The target was an AAA ATPase from Ruminococcus, or possibly one domain of it.

Target sequence: MIVNTVLKCALKLLPVYIADIISKLPQRVQLKICEIRLRAGRPFTITLSDGTFTPDNNICVSSKDLLTVCSRAFGFSMHSSISQLCEGYAVYENGCRIGISGTACADNGKIVNVKNITSLNIRIPREIKGCAGSIFDRFMSAAPRSLLIAGSPSSGKTTFLRDLTRLCGHRYRTSLIDERGEIAASVGGIPANDIGIMTDVFDRYPRKEAVQTAVRVMSPQVIVCDEIGSAEDITSLEYAVDSGAELIASCHCSGLSDLIHKPNISKLVSDGVFDGAVFLKDHRIHEVRNAGELQCLV

Starting minibinder: GNEERVAQADKVFDYFDDDDVNFGLDIVEIDGKTYRRITVEAPADFDESILEDIPKLLAKLQEENRLRILFEIEKN

Predicted complex (target, then binder):
């Protein structure tokens, strides 16, 4: 049975008649839902990765339905974050985001309240577990190894790195350097994503300090870093590798030919830091290279 | 749990017309404490006494879940 946990949480916000309609959609469709949009006086819409549709043109959302959803998400849930109301949204369980549209009152350019709410957009974030499974099996299952995860922005690097961290953290002592907070997605200091039972999170530490601290006090077999590229990164990461830790790191790169234009990454590659590399494109594994193949490119 | 509280709150909303509910959201500080406030507009002749149970329900929800919630009626 395939179940989208975030969708299940979002359904708890919805009036029963809307939740029932969504629950009757084919399971293949339910797994692809990215947004559920409610507009007063209009039928609700569902957005998939590649389009928007209206499940039932004969049923219109009421303004009372919007009050119900907002009361559940904003008022009655201990899991919601209120710090984002000035930006026009609330965060609900498992990272579900609720965009709010109406009439805003602003003070000094900041929204202080929103009245006459007429639209809500319930965003279902996509955590794709298992996307790194084949790479983990190939490179990491027998022993921890060092990997480079490359791709352009929006290629799926963060999702892939998160899943790889999860797999590693279930097998190896893992230190996650989550400088931007995107991998663990911690709320109140607790990771919102599954990152593995043996993973220690360095949430929003400066990278140099986190790497040095982790090596010194956490006995990591694997250190995970997102979006490396600076010269300072190179020094810190080589220290960790020289201390016996394996490195999983991501970088911005559009393909193998682009590595020669990244002198700091090229240095790590030429120094033999990585046992392999994965290049992501359009949220898919596009290329996989072992150490020898990778070194030939720089 | 949360489903029971949601069902109880939903019954309160049965007193409002489906298509003519105007409401707002904000955050207010009262005596150094931060509250989540939901404000619902109502006609000037709205009888707030039909909602007598809302303050008791919210107090119970706030105490049990350590949430700070205000639910207010704004008469026009």
């Amino acid at each position: 049975m395939i179940v989208n946990t975030v969708l299940k949480c979002a359904l708890k916000l919805l009036p029963v008649y809307i939740a029932d309609i969504i629950s009757k959609l084919p399971q293949r469709v339910q797994l692809k839902i990215c947004e559920i949009r409610l507009r007063a006086g209009r039928p609700f819409t569902i957005t998939l990765s590649d389009g928007t549709f209206t499940p039932d043109n004969n049923i219109c959302v009421s303004s009372k339905d919007l009050l119900t959803v907002c009361s559940r998400a904003f008022g009655f849930s201990m899991h919601s974050s209120i710090s984002q109301l000035c930006e026009g949204y609330a965060v609900y369980e498992n990272g579900c985001r609720i965009g709010i549209s109406g009439t805003a009152c602003a003070d000094n350019g900041k929204i202080v309240n929103v009245k006459n709410i007429t639209s809500l957009n319930i965003r279902i974030p996509r955590e794709i577990k298992g996307c790194a499974g084949s790479i983990f099996d190939r490179f990491m299952s027998a022993a921890p190894r060092s990997l480079l995860i490359a791709g352009s922005p929006s290629s799926g690097k963060t999702t892939f790195l998160r899943d790889l961290t999860r797999l590693c953290g279930h097998r190896y002592r893992t230190s996650l350097i989550d400088e931007r907070g995107e991998i663990a997605a911690s709320v109140g200091g607790i990771p919102a994503n599954d990152i593995g039972i043996m993973t220690d999170v360095f949430d929003r530490y400066p990278r140099k300090e986190a790497v040095q601290t982790a090596v010194r006090v956490m006995s990591p077999q694997v250190i995970v870093c997102d979006e490396i590229g600076s010269a300072e990164d190179i020094t810190s990461l080589e220290y960790a590798v020289d201390s016996g830790a394996e490195l999983i790191a991501s970088c911005h790169c559009s393909g193998l030919s682009d590595l020669i234009h990244k002198p700091n990454i090229s240095k790590l590659v030429s120094d033999g830091v990585f046992d392999g590399a994965v290049f992501l494109k359009d949220h898919r594994i596009h290329e996989v290279r072992n150490a020898g193949e990778l070194q030939c490119l720089v | 749990g949360n489903e029971e509280r949601v069902a109880q709150a939903d019954k309160v909303f049965d007193y409002f017309d489906d298509d003519d509910v105007n409401f707002g959201l904000d955050i207010v500080e009262i005596d150094g404490k931060t509250y989540r406030r939901i404000t619902v507009e109502a006609p000037a002749d709205f009888d707030e006494s039909i909602l007598e149970d809302i303050p008791k329900l919210l107090a119970k929800l706030q105490e049990e879940n350590r949430l700070r919630i205000l639910f207010e009626i704004e008469k026009n």

All structures and changes in binding came from computation, not measurement.

In trial 1, the binder mutations Tyr15His, Arg68His and Glu74Pro were computed to be strongly positive for binding. Positions 15 and 68 had no lasting target contact before or after, while the new loop proline grazed target Ser77 and Met78. In the binder's first helix, Asn2 and Val6 gained packing against target Gly75, and Glu3 replaced Ala9 against target Phe76. This rearrangement may have helped, but no single mutation could be credited. The variant became the running best.

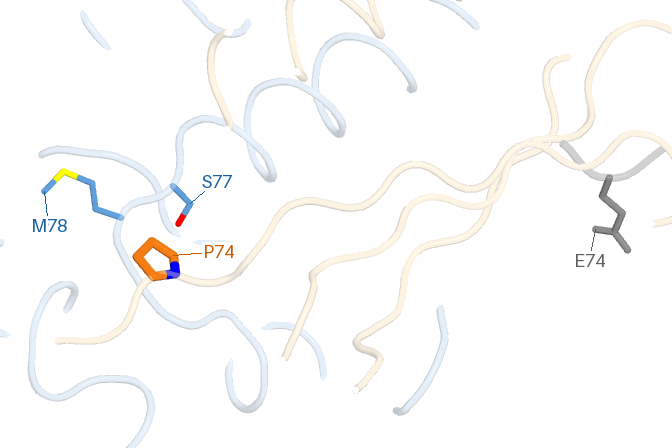
Glu74Pro near target Ser77 and Met78, with the old binder laid onto the new pose (old side chain gray, new orange, target residues blue). Each close-up shows one of several predicted models, with close polar atoms joined by dashes; some don't hold up in repeat predictions, and the text doesn't count them.

In trial 2, predicted engagement of the target by the Glu3Tyr, Asp17Gly and Arg37Lys variant waned sharply. Tyr3 still lay against target Phe76, and positions 17 and 37 remained peripheral. However, binder Asn2 left target Gly75, and binder Phe13 and Phe16 each lost an interaction with target Lys64, suggesting loosening at both ends of the helix. The mutations were discarded.

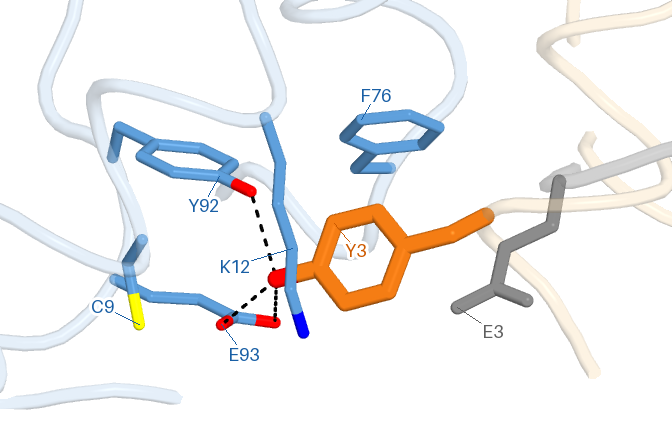
Glu3Tyr, shown with target residues including Phe76, Tyr92 and Glu93.

As for Thr34Val, Arg37Tyr and Ile73Val in trial 3, the design ended up with much worse predicted binding. Position 34 lost its packing against target Ile82, and position 37 its slight contact with target Phe74. Residue 73 moved from target Ser80 to Phe74, which binder Phe71 no longer covered. The binder's sheet may have fitted less well, and the running best stood.

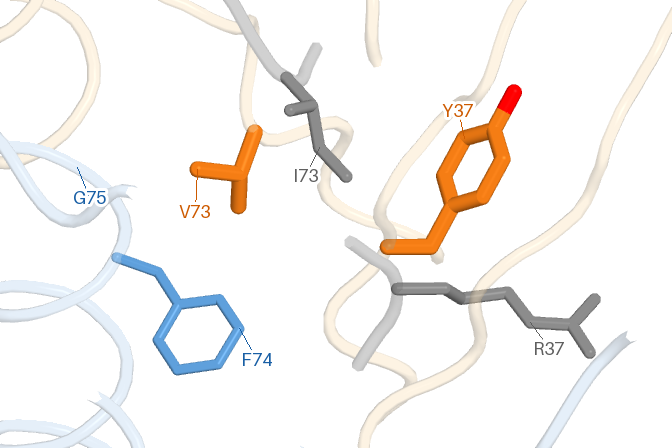
Ile73Val and Arg37Tyr, shown with target Phe74 and Gly75.

When it came to Phe13Trp, Phe16Leu and Phe71Leu in trial 4, modelled binding got worse. Trp13 kept its packing and hydrogen-bonded to target Ser71, but lost the backbone bond to target Lys64. Neither leucine reproduced the packing of the ring it replaced: Phe16 against target Lys64 and Leu67, or Phe71 against target Ser71, Phe74 and Gly75. Leucine probably lacked the reach, and the set was dropped.

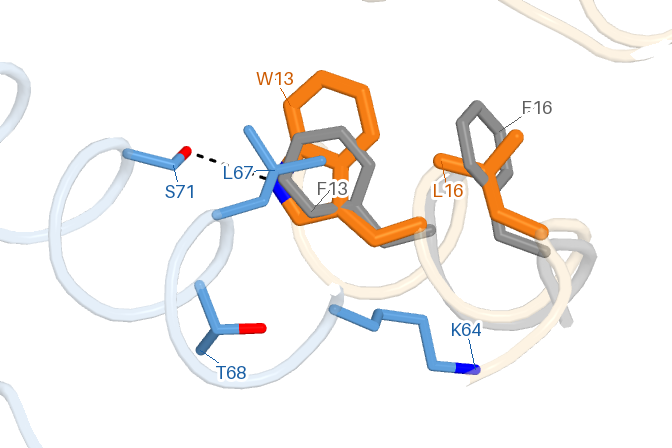
Phe13Trp and Phe16Leu beside target Lys64, Leu67, Thr68 and Ser71.

When Asp10Val, Asp14Leu and Asp19Asn were introduced in trial 5, predicted binding was greatly weakened, and no reliable complex emerged. Binder Asp10 had formed a salt bridge with target Arg72, which valine could not replace. The other two aspartates had only brushed target residues 62 to 64. Losing negative charge beside target Arg72 and Lys64 was a plausible cause. All three aspartates were retained.

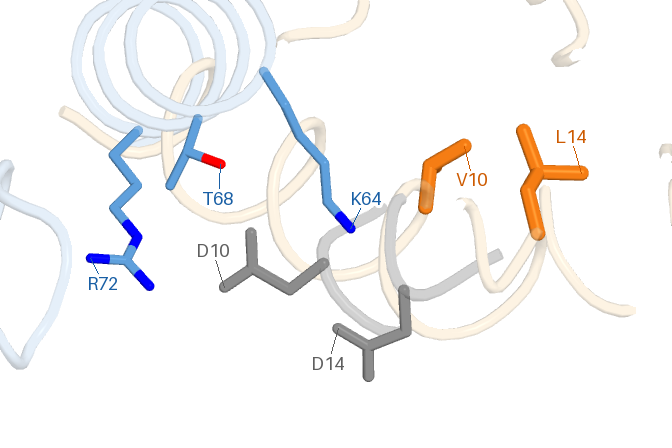
Asp10Val and Asp14Leu laid onto the earlier pose, with target Lys64, Thr68 and Arg72.

In binding terms, the Phe13Val, Asp20Ser and Asp26Tyr variant of trial 6 was predicted to be impaired. The short Val13 touched target Lys64 and Leu67 but no longer reached Ser71. Binder Ser20 lost the backbone hydrogen bond to target Ser63, while Tyr26 stayed against target Asn113. New hydrogen bonds elsewhere apparently did not compensate, and the variant was set aside.

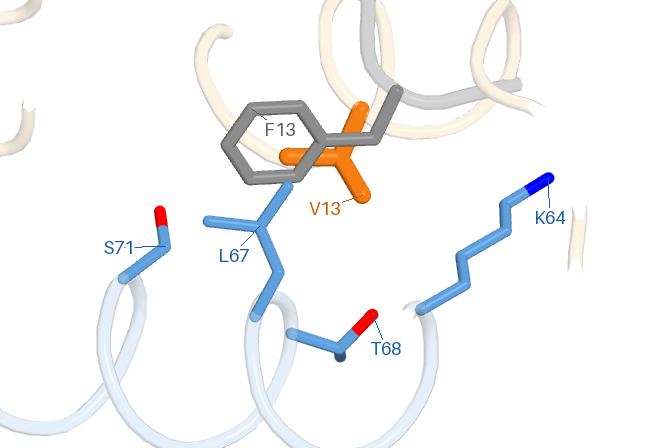
Phe13Val beside target Lys64, Leu67, Thr68 and Ser71.

Computed against the running best, Phe23Tyr, Ile27Leu and Phe71Tyr in trial 7 were strongly negative for binding. The binder could not be placed with confidence, leaving only the old contacts as clues. Its Phe23 had sat among target Leu66, Leu67, Cys70 and Ile117, where an added hydroxyl might be costly to bury. Tyr71 may have faced a similar penalty, and Leu27 reshaped a side chain that had met target Ile82 and Leu85. None was kept.

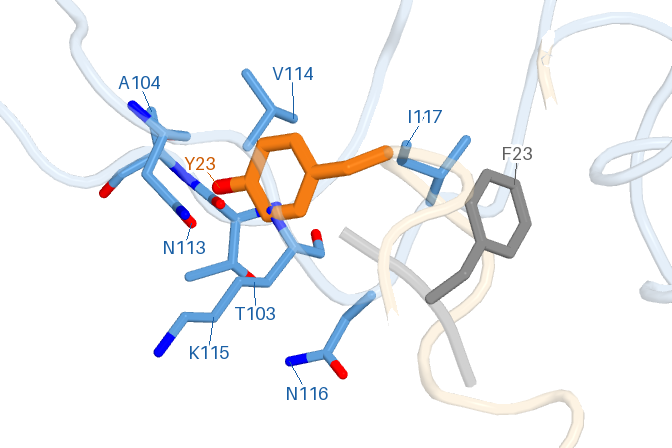
Phe23Tyr laid onto the earlier pose, with target residues including Val114, Asn116 and Ile117.

In trial 8, modelled engagement by the Leu25Phe, Ile27Val and Arg37Pro variant fell steeply, again without a dependable pose. Binder Leu25 had paired its backbone with target Val114 and packed among target Cys70, Phe74, Ile100 and Ile117. A ring may have crowded that site, while valine shortened a nearby hydrophobic side chain. Proline, lacking a backbone NH, could also have disrupted the binder's second strand. The running best was unchanged.

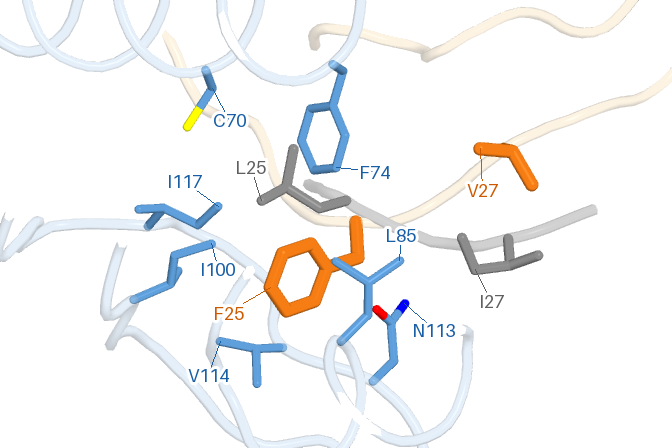
Leu25Phe and Ile27Val, with target residues including Cys70, Phe74, Leu85 and Ile100.

As for Asn2Asp, Val6Asp and Gly24Tyr in trial 9, the design was expected to bind far less well. Binder Val6 had packed against target Arg72, Gly75 and Phe76, whereas aspartate kept only the arginine, perhaps because a charge suited the rest of that surface poorly. Asp2 displaced Glu3 at target Phe76, and Tyr24 gained packing against target Lys115, seemingly without making up the loss. The set was rejected.

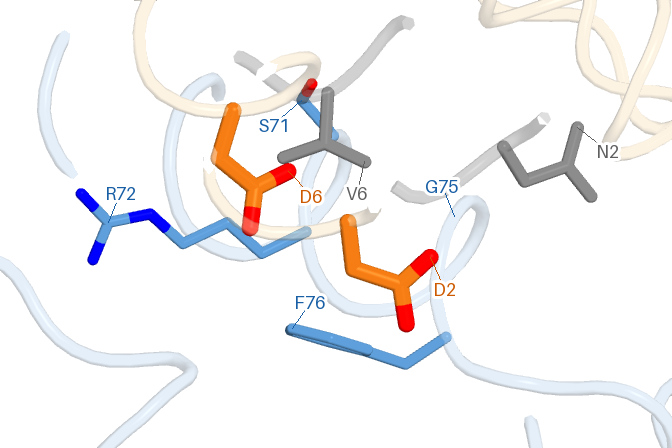
Val6Asp and Asn2Asp near target Ser71, Arg72, Gly75 and Phe76.

When it came to Ile54Tyr, Glu72Pro and Ile73Val in trial 10, predicted binding got better. Positions 54 and 72 made no stable target contact in either design. Val73 kept target Ser80 and added Ile82, while binder Phe23 gained a backbone hydrogen bond with target Ile117. Ile73Val had packed differently in trial 3, so context seemed to matter, and the neighbouring proline may have steadied it here. This variant became the running best.

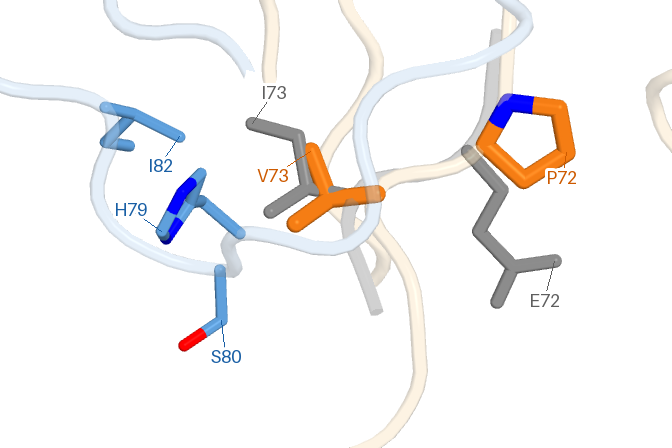
Ile73Val and Glu72Pro, shown with target His79, Ser80 and Ile82.

When Asp14Gly, Phe23Asn and Ile27Leu entered the new running best in trial 11, computed binding was severely weakened, with no trustworthy pose. The small, polar Asn23 probably could not fill the hydrophobic site around target Leu66 and Ile117, and Gly14 may have destabilized the binder's helix. Ile27Leu again came with a change at position 23, leaving its own effect unknown. The mutations were dropped.

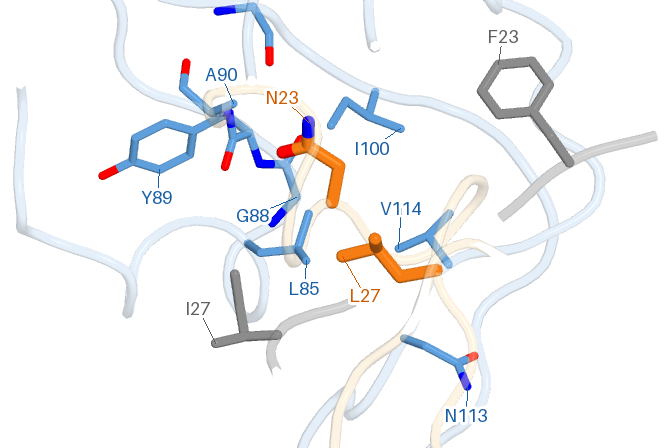
Phe23Asn and Ile27Leu laid onto the earlier pose, with target residues including Leu85, Ile100 and Val114.

In predicted binding, the Glu3Lys, Phe13Met and Arg37Leu variant of trial 12 was heavily impaired. Lys3 only skimmed target Phe76, where glutamate had packed. Met13 held target Leu67 but lost Thr68 and Ser71, suggesting that a flexible chain covered this helix less well than a broad ring. Position 37 stayed marginal, although its neighbour Arg36 lost a hydrogen bond to the backbone of target His79. The running best stood.

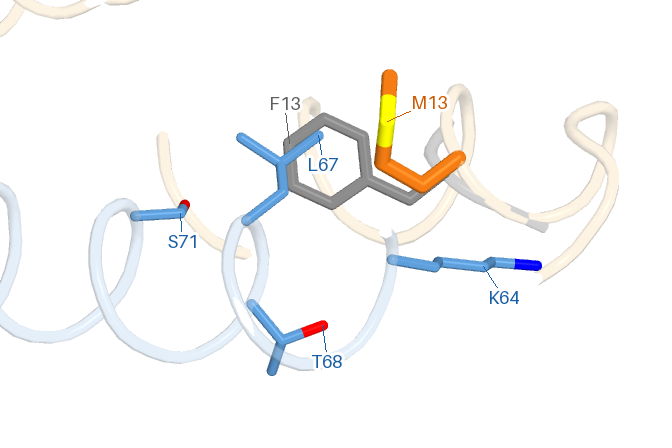
Phe13Met beside target Lys64, Leu67, Thr68 and Ser71.

Compared with the running best, Asn22Asp, Phe23Leu and Leu25Ile in trial 13 were computed to be negative for binding. Asp22 gained a hydrogen bond to the backbone of target Asn116, Leu23 kept all of phenylalanine's partners, and Ile25 exchanged target Cys70 and Leu85 for Ile82. These contacts did not readily explain the decline, though the hydrophobic site may have been less snugly filled. The variant was not carried forward.

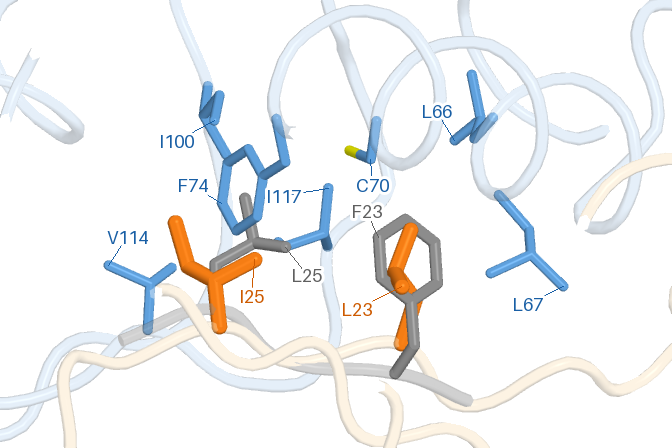
Phe23Leu and Leu25Ile, with target residues including Leu66, Cys70, Phe74 and Ile117.

In trial 14, predicted engagement by the Asn2Arg, Glu3Val and Asn22Tyr variant waned greatly. Binder Asn2 had hydrogen-bonded to the backbone of target Gly75, and Glu3 had rested on target Phe76. Neither replacement held a contact, suggesting that the start of the helix had disengaged. Tyr22 remained peripheral, while binder Asp18 lost backbone bonds to target Ser62 and Ser63. All three mutations were discarded.

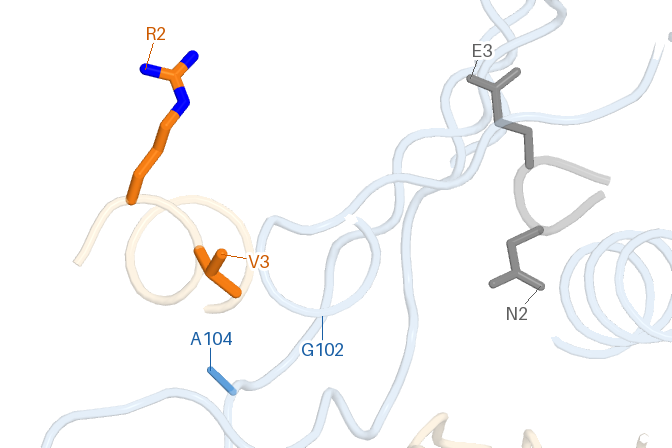
Asn2Arg and Glu3Val, shown with target Gly102 and Ala104.

As for Phe16Leu, Asp20Thr and Ile38Trp in trial 15, modelled binding ended up far worse. Positions 16 and 20 kept their backbone hydrogen bonds. Trp38, on the second strand, stayed against target Ser71 and Phe74 but traded Leu67 for Cys70. Its bulk may have shifted the binder, whose Phe13 and Val21 lost interactions with target Lys64. The running best was retained.

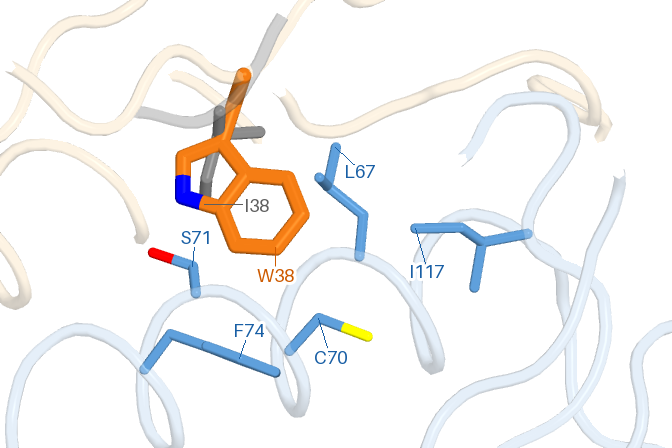
Ile38Trp among target Leu67, Cys70, Ser71, Phe74 and Ile117.

When it came to Glu3Pro, Val6Leu and Phe16Pro in trial 16, predicted binding got much worse, and the pose was uncertain. Binder Glu3 and Val6 had both met target Phe76, and the backbone of Phe16 had bonded to target Lys64. The prolines may have distorted the backbone, or leucine may have been too large beside target Gly75. The set was rejected.

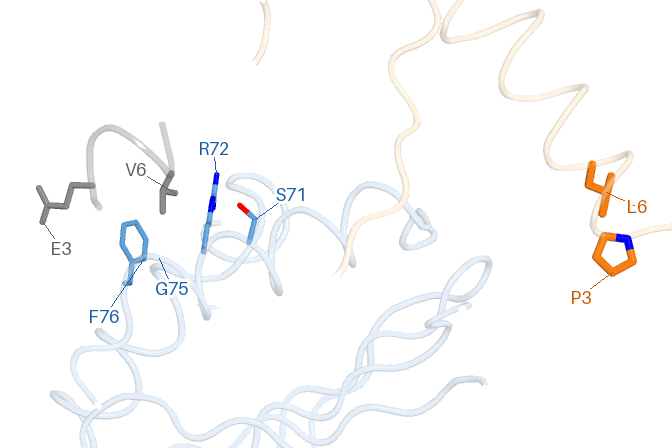
Val6Leu and Glu3Pro laid onto the earlier pose, with target Ser71, Arg72, Gly75 and Phe76.

The overall best was the design from trial 10, carrying Tyr15His, Ile54Tyr, Arg68His, Glu72Pro, Ile73Val and Glu74Pro. It had a confidently modelled interface and was predicted to bind far better than the starting design.

Final sequence: GNEERVAQADKVFDHFDDDDVNFGLDIVEIDGKTYRRITVEAPADFDESILEDYPKLLAKLQEENRLHILFPVPKN

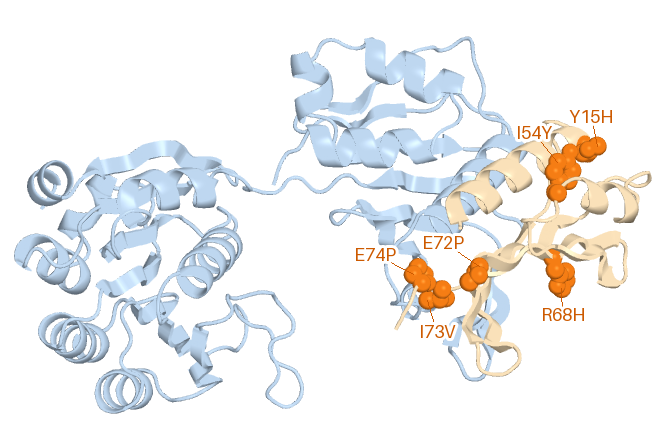
The final complex, with the target pale blue, the binder pale orange and side chains that differ from the start as orange spheres.

Because mutations came in groups, preferences at single positions remained inferences. The predictions favored a binder strand whose backbone paired with target Val114, Asn116 and Ile117, and whose Phe23, Leu25 and Ile27 covered the adjoining hydrophobic surface. Against the target helix bearing Leu67, Ser71 and Phe74, they favored phenylalanine at binder positions 13 and 71 and a medium-sized aliphatic residue at 38. Binder Asn2, Glu3 and a small nonpolar Val6 suited the patch at target Gly75 and Phe76. Polar support came from binder Asp10 and Asp18, paired with target Arg72 and Lys64 respectively, and from binder Arg36, bonded to the target's backbone.

The predictions disfavored sets that put polar groups at binder positions 6 or 23, enlarged 25 or 38, replaced Glu3 or Phe13, or stripped away Asp10 and nearby acids. They favored leaving the central contacts intact and adjusting the periphery, where the binder's Pro72, Val73 and Pro74 lay beside the target loop from Met78 to Ile82.